Our target was an integrase DNA-binding domain-containing protein from an unclassified Magnetospirillum, possibly just one domain of it: MAKKSAHGEAFLTYFHAKRGVLMSCHEDGVTLYRTPFSNGWKLFARKKADWTIEDWKAAKRRSAEQQPWWAREIRTLPSRATLQRWLEDSMCEATCGADVEHDGYGPGGSPSWLLALHLI

Our starting binder was this nanobody: QVQLQESGGGLVQAGGSLRLSCAASGSDFVFMRFGWYRQAPGKQRELVAHSISAHITNYADSVKGRFTISRDNAKNTVYLQMNSLKPEDTAVYYCNAQGLSKYLPSTDYWGQGTQVTVSS

Backbone model:
């Protein structure tokens, strides 16, 4: 309860492909992350004191723009229940929504969600 | 906490077959990768077979075509079917489980091992 009231709405949300997590960057200089397993948002980092908020926000926007093309539009993650269903099945979805094998890629090269989340 | 119990080991003649079982107790079976490892006297423990999911498996070169790893999600059990056994397969066989993601509460777990002895 308290942590949600402390940060408000994010100015930036992006998927960090190398880490396999969704990032949420806030006007108060806080970055939070989330996975399908994290029970909500967790603290990732705070802006260092010697940065202006404006320079920090620009750096965060640059980080989001440097993600692979398939990650740039990701704003939500599959649920734990969806991941369980996919792991029990022979197929899952790619990040674009196409049905693929667990280690497969959709049209245009989007990875399976299992690959994107580093589960495989 | 996950607990692993191996069974199915024993003495078998070369060319014969054995099926090892690994019963897993605890939660998160679907979100675990499983492996079978073996250790012969005086040697280091080595990977035999690895199940990343029900549909993604890997094998050591020495066992490809002879051994099959599988899982039964309904029974929370992993199997190693060992065919065309050779004396060099003689070892203690260990079941291993690891969470698919570092964001899951599970850790690296090992069973107690089951002896497999292949006579010529």
């Amino acid at each position: 309860m308290a942590k949600k009231s402390a940060h408000g709405e994010a100015f930036l949300t992006y998927f960090h492909a190398k880490r396999g997590v969704l990032m949420s960057c806030h006007e108060d200089g806080v970055t939070l992350y989330r996975t399908p397993f994290s029970n909500g948002w967790k603290l990732f980092a705070r802006k260092k004191a010697d940065w202006t908020i404006e320079d920090w926000k620009a750096a965060k926007r640059r980080s989001a723009e440097q993600q692979p093309w398939w990650a740039r539009e990701i704003r939500t993650l599959p649920s734990r229940a969806t991941l369980q269903r996919w792991l029990e099945d022979s197929m899952c979805e790619a990040t674009c929504g196409a049905d693929v094998e667990h280690d497969g890629y959709g049209p245009g090269g989007s990875p399976s969600w299992l690959l994107a989340l580093h589960l495989i | 906490q996950v607990q692993l119990q191996e069974s199915g080991g024993g003495l078998v003649q070369a060319g014969g077959s054995l099926r090892l079982s690994c019963a897993a107790s605890g939660s998160d079976f679907v979100f675990m990768r499983f492996g079978w490892y073996r250790q012969a006297p005086g040697k280091q423990r080595e990977l035999v077979a690895h199940s990343i999911s029900a549909h993604i498996t890997n094998y050591a070169d020495s066992v490809k075509g002879r051994f099959t790893i599988s899982r039964d999600n309904a029974k929370n059990t992993v199997y190693l079917q060992m065919n065309s056994l050779k004396p060099e397969d003689t070892a203690v066989y260990y079941c291993n489980a690891q969470g698919l993601s570092k964001y899951l509460p599970s850790t690296d777990y090992w069973g107690q091992g089951t002896q497999v002895t292949v006579s010529s």

I'll number each chain sequentially, without an antibody scheme. The structures were generated by a model, and every effect on binding was predicted from them rather than measured.

The target site combined hydrophobic residues, including Phe37, Leu83, Leu87 and Leu119, with polar ones such as Arg80, Asp89 and His102. The nanobody met it with all three binding loops, CDR1, CDR2 and CDR3. Each variant was built on, and compared with, the best design so far, which I'll call the incumbent.

After Ser53 to Thr and Tyr103 to Arg, the binder showed a predicted loss in affinity, so the starting design stayed. In CDR2, Thr53 kept serine's hydrogen bond to target His102 and added contact with Leu87. In CDR3, Tyr103 had rested against target Val21, Tyr33 and Thr35; arginine instead lay against target Arg19 and hydrogen-bonded to its backbone. Trading aromatic packing for a like-charged neighbour may have been costly.

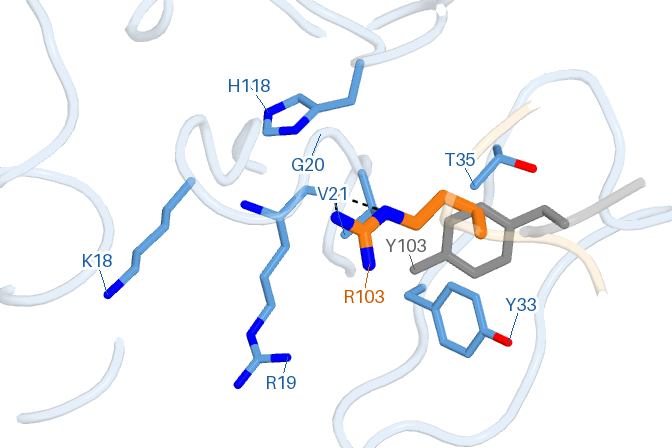
Tyr103 to Arg, with the old side chain gray, the new one orange, and target residues including Arg19, Val21, Tyr33 and Thr35 blue. Each close-up shows one of several predicted models, with close polar atoms joined by dashes; the text goes by what most predictions agree on, which may be fewer bonds.

For Arg33 to Glu with Leu100 to Phe, predicted binding headed sharply downward. Arg33 in CDR1 had only grazed target Leu119, while Leu100 in CDR3 had sat against Leu87 and Leu119. The variant could not be placed reliably, so I can't say whether the charge reversal or the larger ring mattered more.

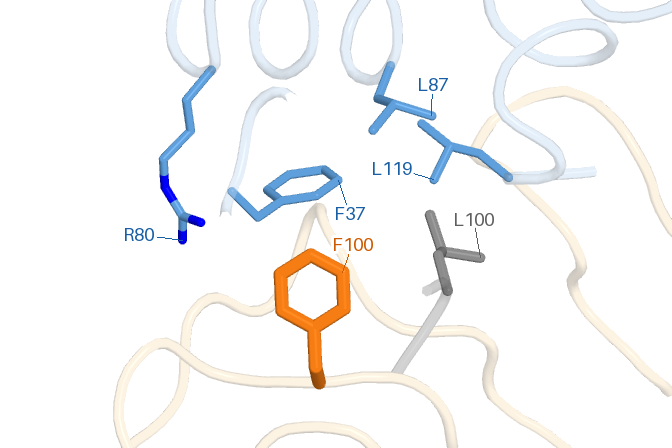
Leu100 to Phe, overlaid on the earlier pose near target Phe37, Leu87 and Leu119.

With Ser53 to Thr and Thr107 to Gly, the binder was expected to bind more avidly, and this became the incumbent. Threonine again held target His102 while reaching Leu87, plausibly through its extra methyl group. Binder Ser101 lost contact with target Phe37. Position 107 in CDR3 had no steady partner either way, though glycine could have influenced the loop. In hindsight, Arg103 looked the likelier liability in the first variant.

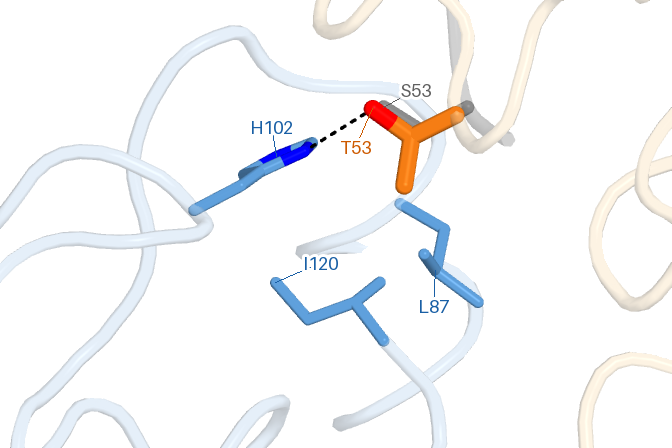
Ser53 to Thr beside target Leu87, His102 and Ile120.

Asp28 to Tyr with Thr53 to Pro amounted to a large predicted setback. Asp28 in CDR1 had formed a salt bridge with target Arg80; tyrosine offered a hydrogen bond and packing there, and touched Phe37, but carried no charge. Proline, lacking a hydroxyl, kept only target Leu87. The pose shifted, and new contacts elsewhere apparently failed to offset the losses, which included binder His55's hydrogen bond to target Asp89.

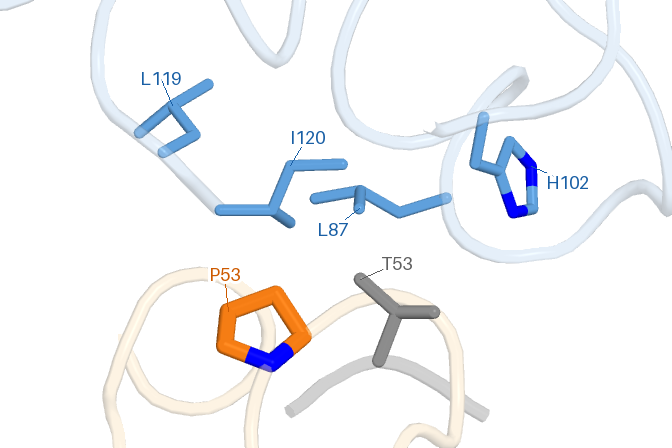
Thr53 to Pro among target Leu87, His102, Leu119 and Ile120.

When it came to Thr53 to Ala and Ser101 to Gly, modelled binding suffered badly. Alanine lost the hydrogen bond and merely brushed target Leu87, His102 and Ile120, while binder His55 lost packing against target Asp89 and His102. Ser101 in CDR3 had scarcely touched the target, so the contacts pointed toward position 53, although glycine may also have loosened its loop.

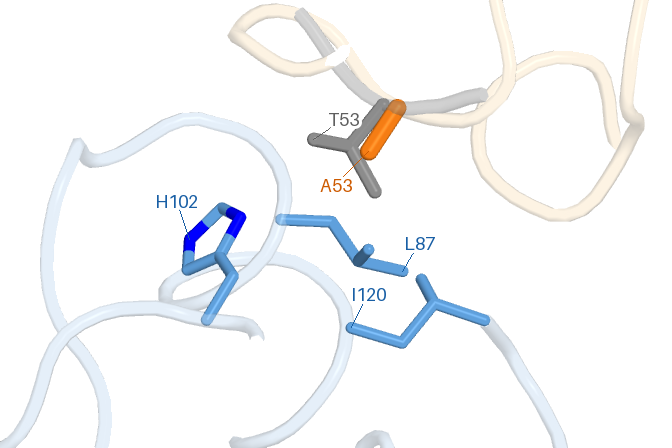
Thr53 to Ala near target Leu87, His102 and Ile120.

After Phe31 to Arg and Thr53 to Ser, computed affinity fell far below the incumbent's, and no dependable pose emerged. Phe31 in CDR1 had nestled among target Phe37, Arg80, Leu83, Gln84 and Leu87. A positive charge probably suited that largely hydrophobic pocket poorly, especially beside Arg80. Serine also gave up threonine's methyl group.

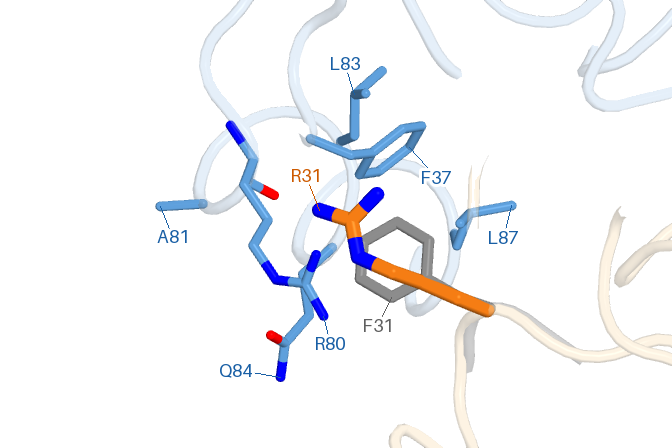
Phe31 to Arg, overlaid on the earlier pose among target Phe37, Arg80, Leu83, Gln84 and Leu87.

For His55 to Tyr with Lys102 to Glu, the predicted direction was upward, and both were carried forward. In CDR2, tyrosine kept histidine's packing against target Asp89, Ser90 and His102, though not its hydrogen bond to the Asp89 backbone. In CDR3, Lys102 had sat near the likewise positive target Arg19. Glutamate made no lasting contact, but may have relieved that repulsion. Either substitution could have supplied the gain.

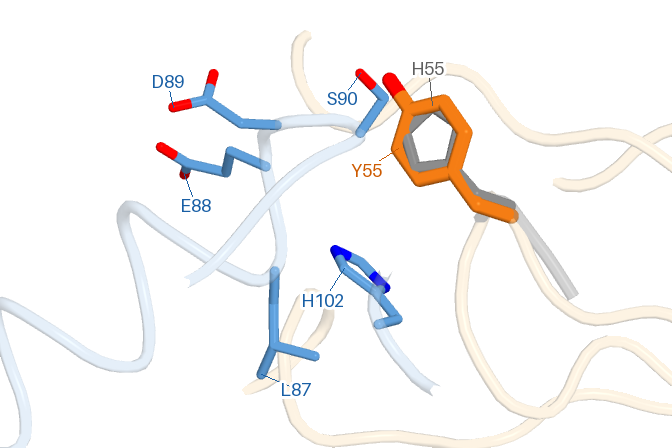
His55 to Tyr beside target Asp89, Ser90 and His102.

With Ala54 to Ser, Ile56 to Leu and Gln98 to Arg, the binder was predicted to hold the target less tightly. In CDR2, Ser54 just grazed target Leu87, and Leu56 kept isoleucine's contacts with target His102 and Asp103 while adding Ile120. Position 98 in CDR3 stayed out of contact. These contacts did not explain the decline.

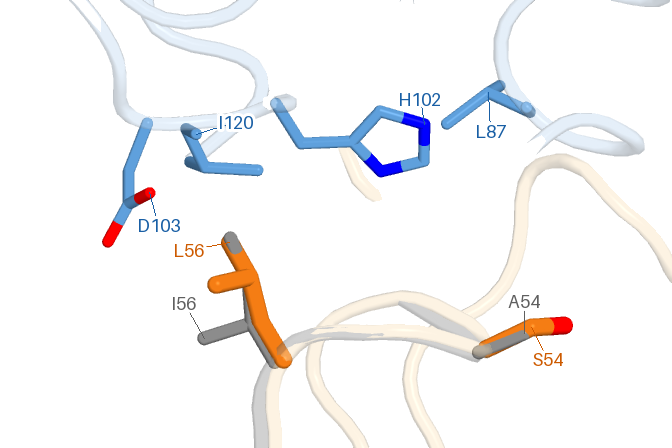
Ile56 to Leu and Ala54 to Ser near target Leu87, His102, Asp103 and Ile120.

Thr53 to Gly, Tyr55 to Arg and Ile56 to Met added up to a computed setback. All three CDR2 positions lost contacts: glycine only skimmed target Leu87, arginine kept just Ser90, and methionine just His102. Binder Ala54 gained a backbone hydrogen bond with target Leu87 and contact with Glu88, seemingly too little compensation.

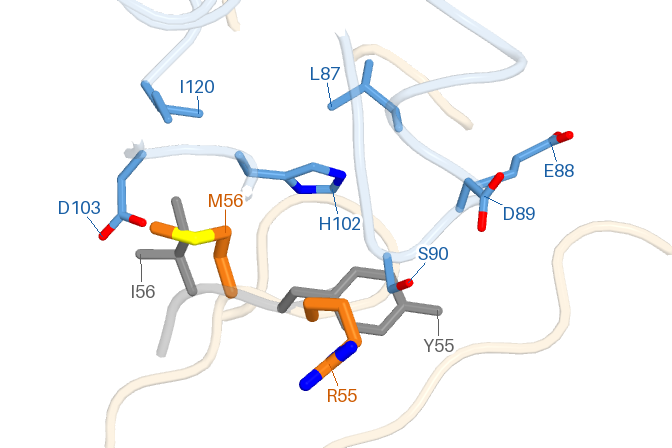
Tyr55 to Arg and Ile56 to Met beside target Asp89, Ser90, His102 and Asp103.

As for Ile56 to His and Tyr103 to Trp, predicted binding suffered greatly. Both kept the earlier packing and added a hydrogen bond, histidine to target Asp103 and tryptophan to the backbone of target Arg19. But binder Thr53 lost its bond to target His102. That loss, or the strain of fitting larger rings, may have outweighed the additions.

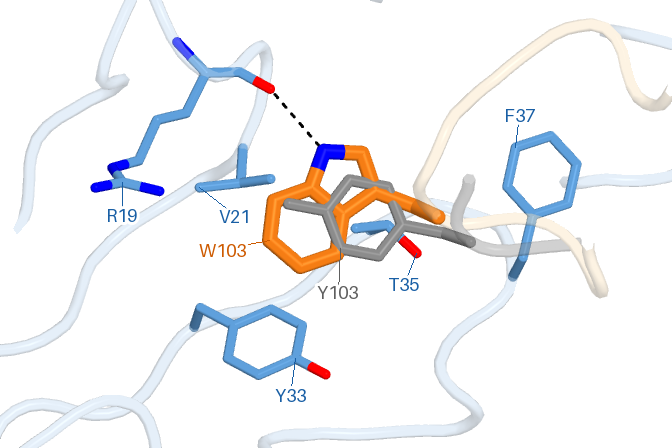
Tyr103 to Trp among target Arg19, Val21, Tyr33 and Thr35.

After Gln98 to Arg, Gly99 to Pro and Ser106 to Asn, the binder showed a gain in predicted affinity and became the incumbent. None of these CDR3 positions steadily touched the target, before or after. Proline restricts a backbone that glycine leaves flexible, so it might have steadied the loop, but no variant isolated it.

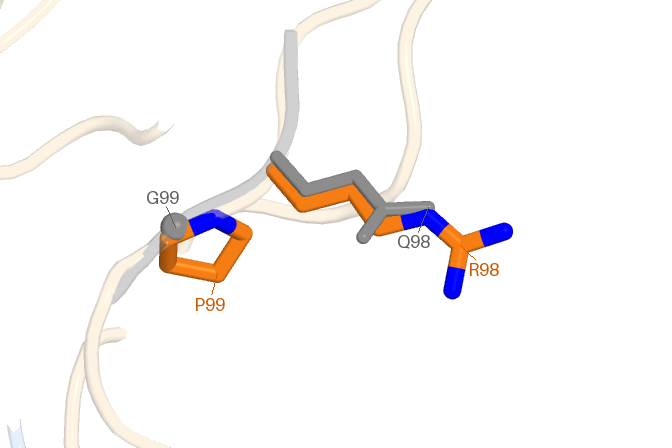
Gln98 to Arg and Gly99 to Pro, with no target residue near enough to draw.

For Asp28 to Ser with Phe31 to Pro, computed binding went steeply downward, leaving the pose uncertain. Serine removed the charge that had paired with target Arg80, and proline removed the aromatic ring from the adjoining pocket. Presumably CDR1 lost two anchors at once.

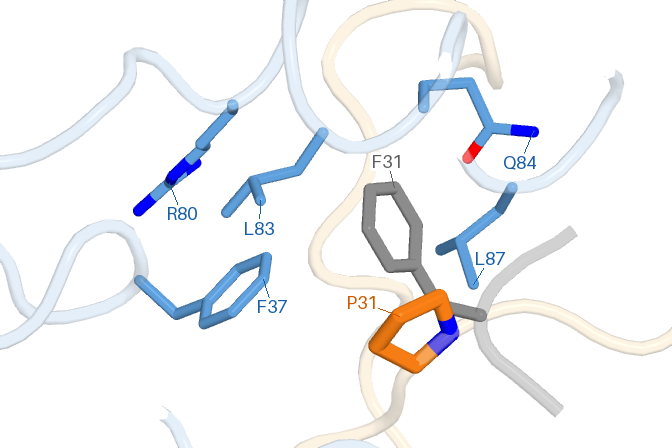
Phe31 to Pro with target Phe37, Arg80, Leu83, Gln84 and Leu87.

With Val30 to Ile, Leu100 to Phe and Tyr103 to Leu, the binder was expected to bind far less avidly. Ile30 in CDR1 touched target Gln84, Leu87 and Glu88, as valine had. Phe100 added target Phe37 to leucine's contacts, but Leu103 retained only Tyr33. Binder Leu104 also lost target Phe37, and binder Ile56 lost target Ile120. Perhaps the new ring crowded CDR3 while the missing one left its patch underfilled.

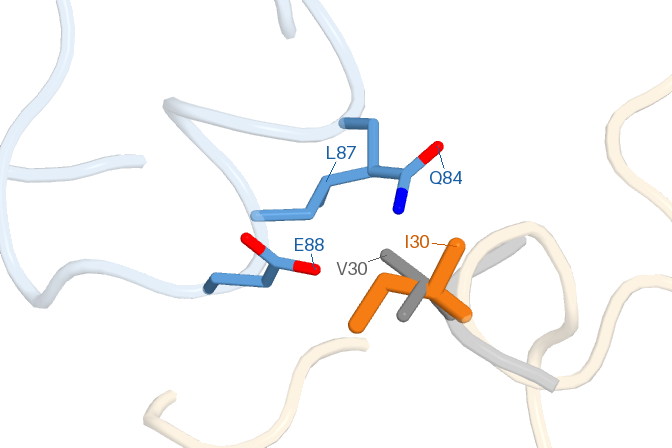
Val30 to Ile beside target Gln84, Leu87 and Glu88.

The prediction for Phe31 to Trp with Tyr55 to Asp was a severe setback. Without a trustworthy pose, I can only infer the reasons. Tryptophan may have been too large for phenylalanine's pocket, and aspartate put a negative charge where tyrosine had leaned on target Asp89.

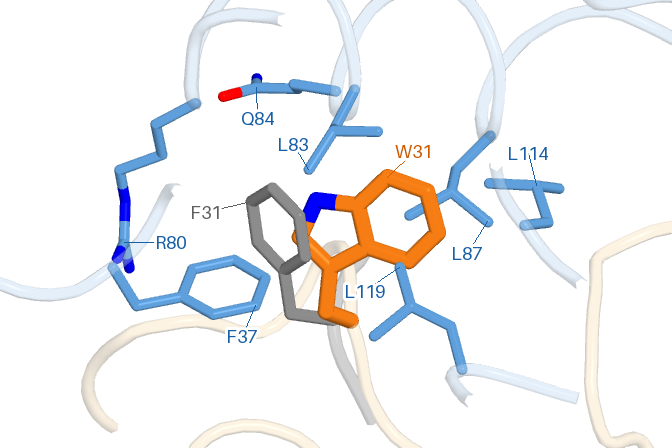
Phe31 to Trp, overlaid on the earlier pose near target Phe37, Arg80, Leu83, Leu87 and Leu119.

On the matter of Asp28 to Gly and Tyr55 to Gly, modelled binding weakened greatly. The salt bridge to target Arg80 vanished, as did the ring's packing against Asp89, Ser90 and His102. Glycine had no side chain to replace either.

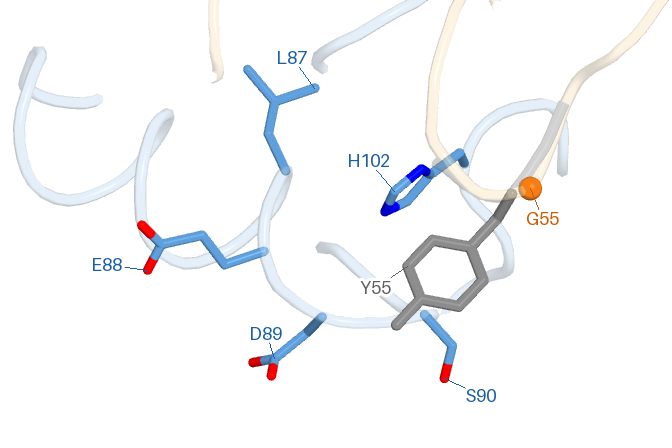
Tyr55 to Gly near target Asp89, Ser90 and His102.

After Val30 to Tyr, Ile56 to Asn and Ser101 to Val came a large loss in predicted affinity, with no settled pose. Val30 had lain against the target helix bearing Gln84 and Leu87, where tyrosine may have been too bulky. Asparagine offered less hydrophobic surface where Ile56 had met target His102, Asp103 and Ile120. Ser101 had touched target Phe37 in this incumbent, and valine's effect there remained unclear.

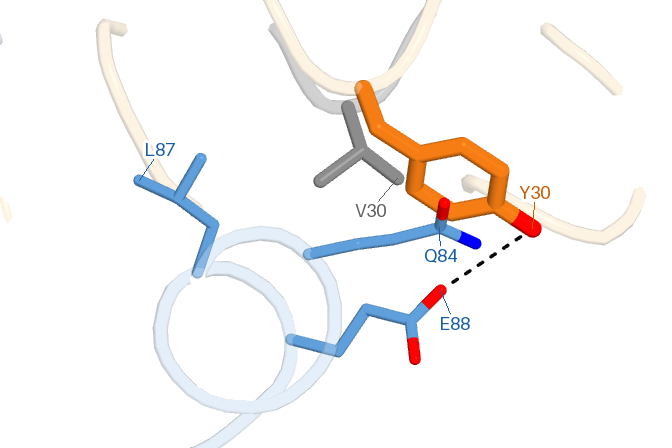
Val30 to Tyr, overlaid on the earlier pose beside target Gln84, Leu87 and Glu88.

For Phe31 to Leu, Ser101 to Tyr and Leu104 to Ile, the computed direction was strongly downward. Leu31 reached only target Phe37 and Gln84, suggesting an underfilled pocket. Tyr101 touched target Phe37 as serine had, but Ile104 lost leucine's contact with it. Binder Tyr103 also came away from target Val21, Tyr33 and Thr35, so the losses spanned two loops.

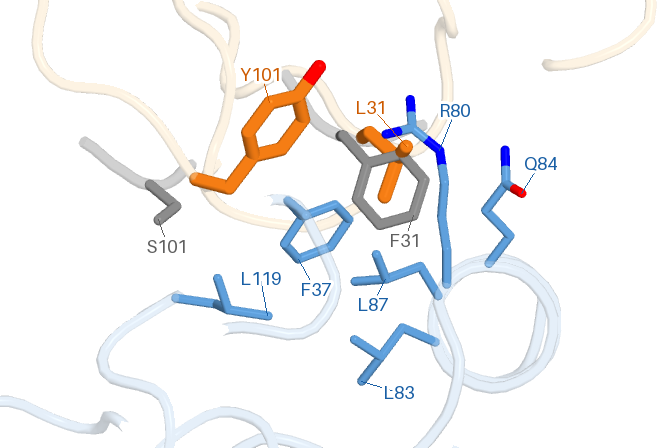
Phe31 to Leu and Ser101 to Tyr among target Phe37, Arg80, Leu83, Gln84 and Leu87.

With Phe31 to Ile, Tyr55 to His and Ile56 to Pro, the binder was predicted to bind far more weakly and could not be positioned with confidence. Branched isoleucine probably filled the pocket less well than a flat ring, and proline may have distorted CDR2 beside target His102. Histidine had been accommodated at position 55 earlier, making it a less likely cause.

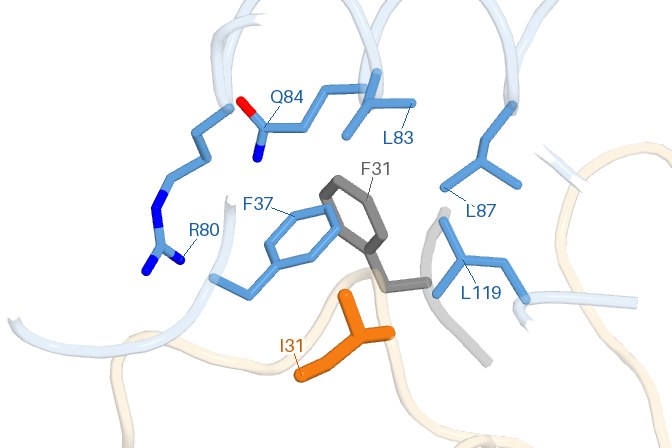
Phe31 to Ile, alongside target Phe37, Arg80, Leu83, Gln84 and Leu87.

The best design therefore carried Ser53 to Thr, His55 to Tyr, Gln98 to Arg, Gly99 to Pro, Lys102 to Glu, Ser106 to Asn and Thr107 to Gly. It had a confidently modelled interface and was predicted to bind far better than the start: QVQLQESGGGLVQAGGSLRLSCAASGSDFVFMRFGWYRQAPGKQRELVAHSITAYITNYADSVKGRFTISRDNAKNTVYLQMNSLKPEDTAVYYCNARPLSEYLPNGDYWGQGTQVTVSS

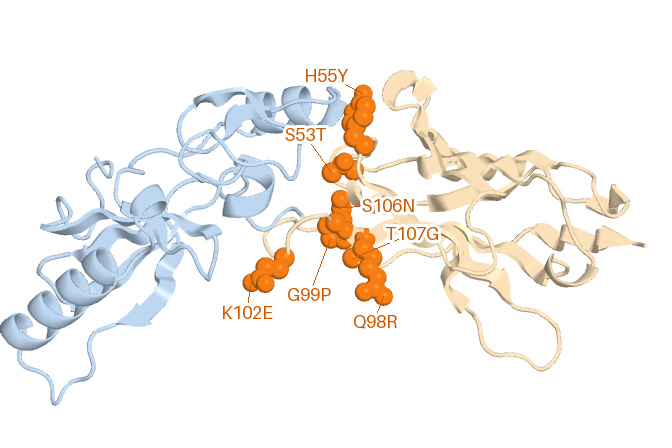
The whole final complex, with the target pale blue, the binder pale orange, and side chains that differ from the start as orange spheres.

So what did this target want? In CDR1, the predictions favored Phe31 in the pocket around target Phe37 and Leu87, a negative Asp28 opposite target Arg80, and a compact Val30. In CDR2, they favored Thr53, pairing a hydroxyl for target His102 with a methyl for Leu87, alongside an aromatic Tyr55 and hydrophobic Ile52 and Ile56. In CDR3, they favored leucines at 100 and 104, Tyr103 against target Val21, Tyr33 and Thr35, and possibly no positive charge at 102. Substitutions outside the contact surface also helped, perhaps by shaping that loop.

Because substitutions always came in groups, these preferences remained inferences. Still, the predictions argued against removing the salt bridge, losing the hydrogen bond at position 53, or replacing Tyr103, and every variant that replaced Phe31, whether with something larger, smaller or charged, fared far worse.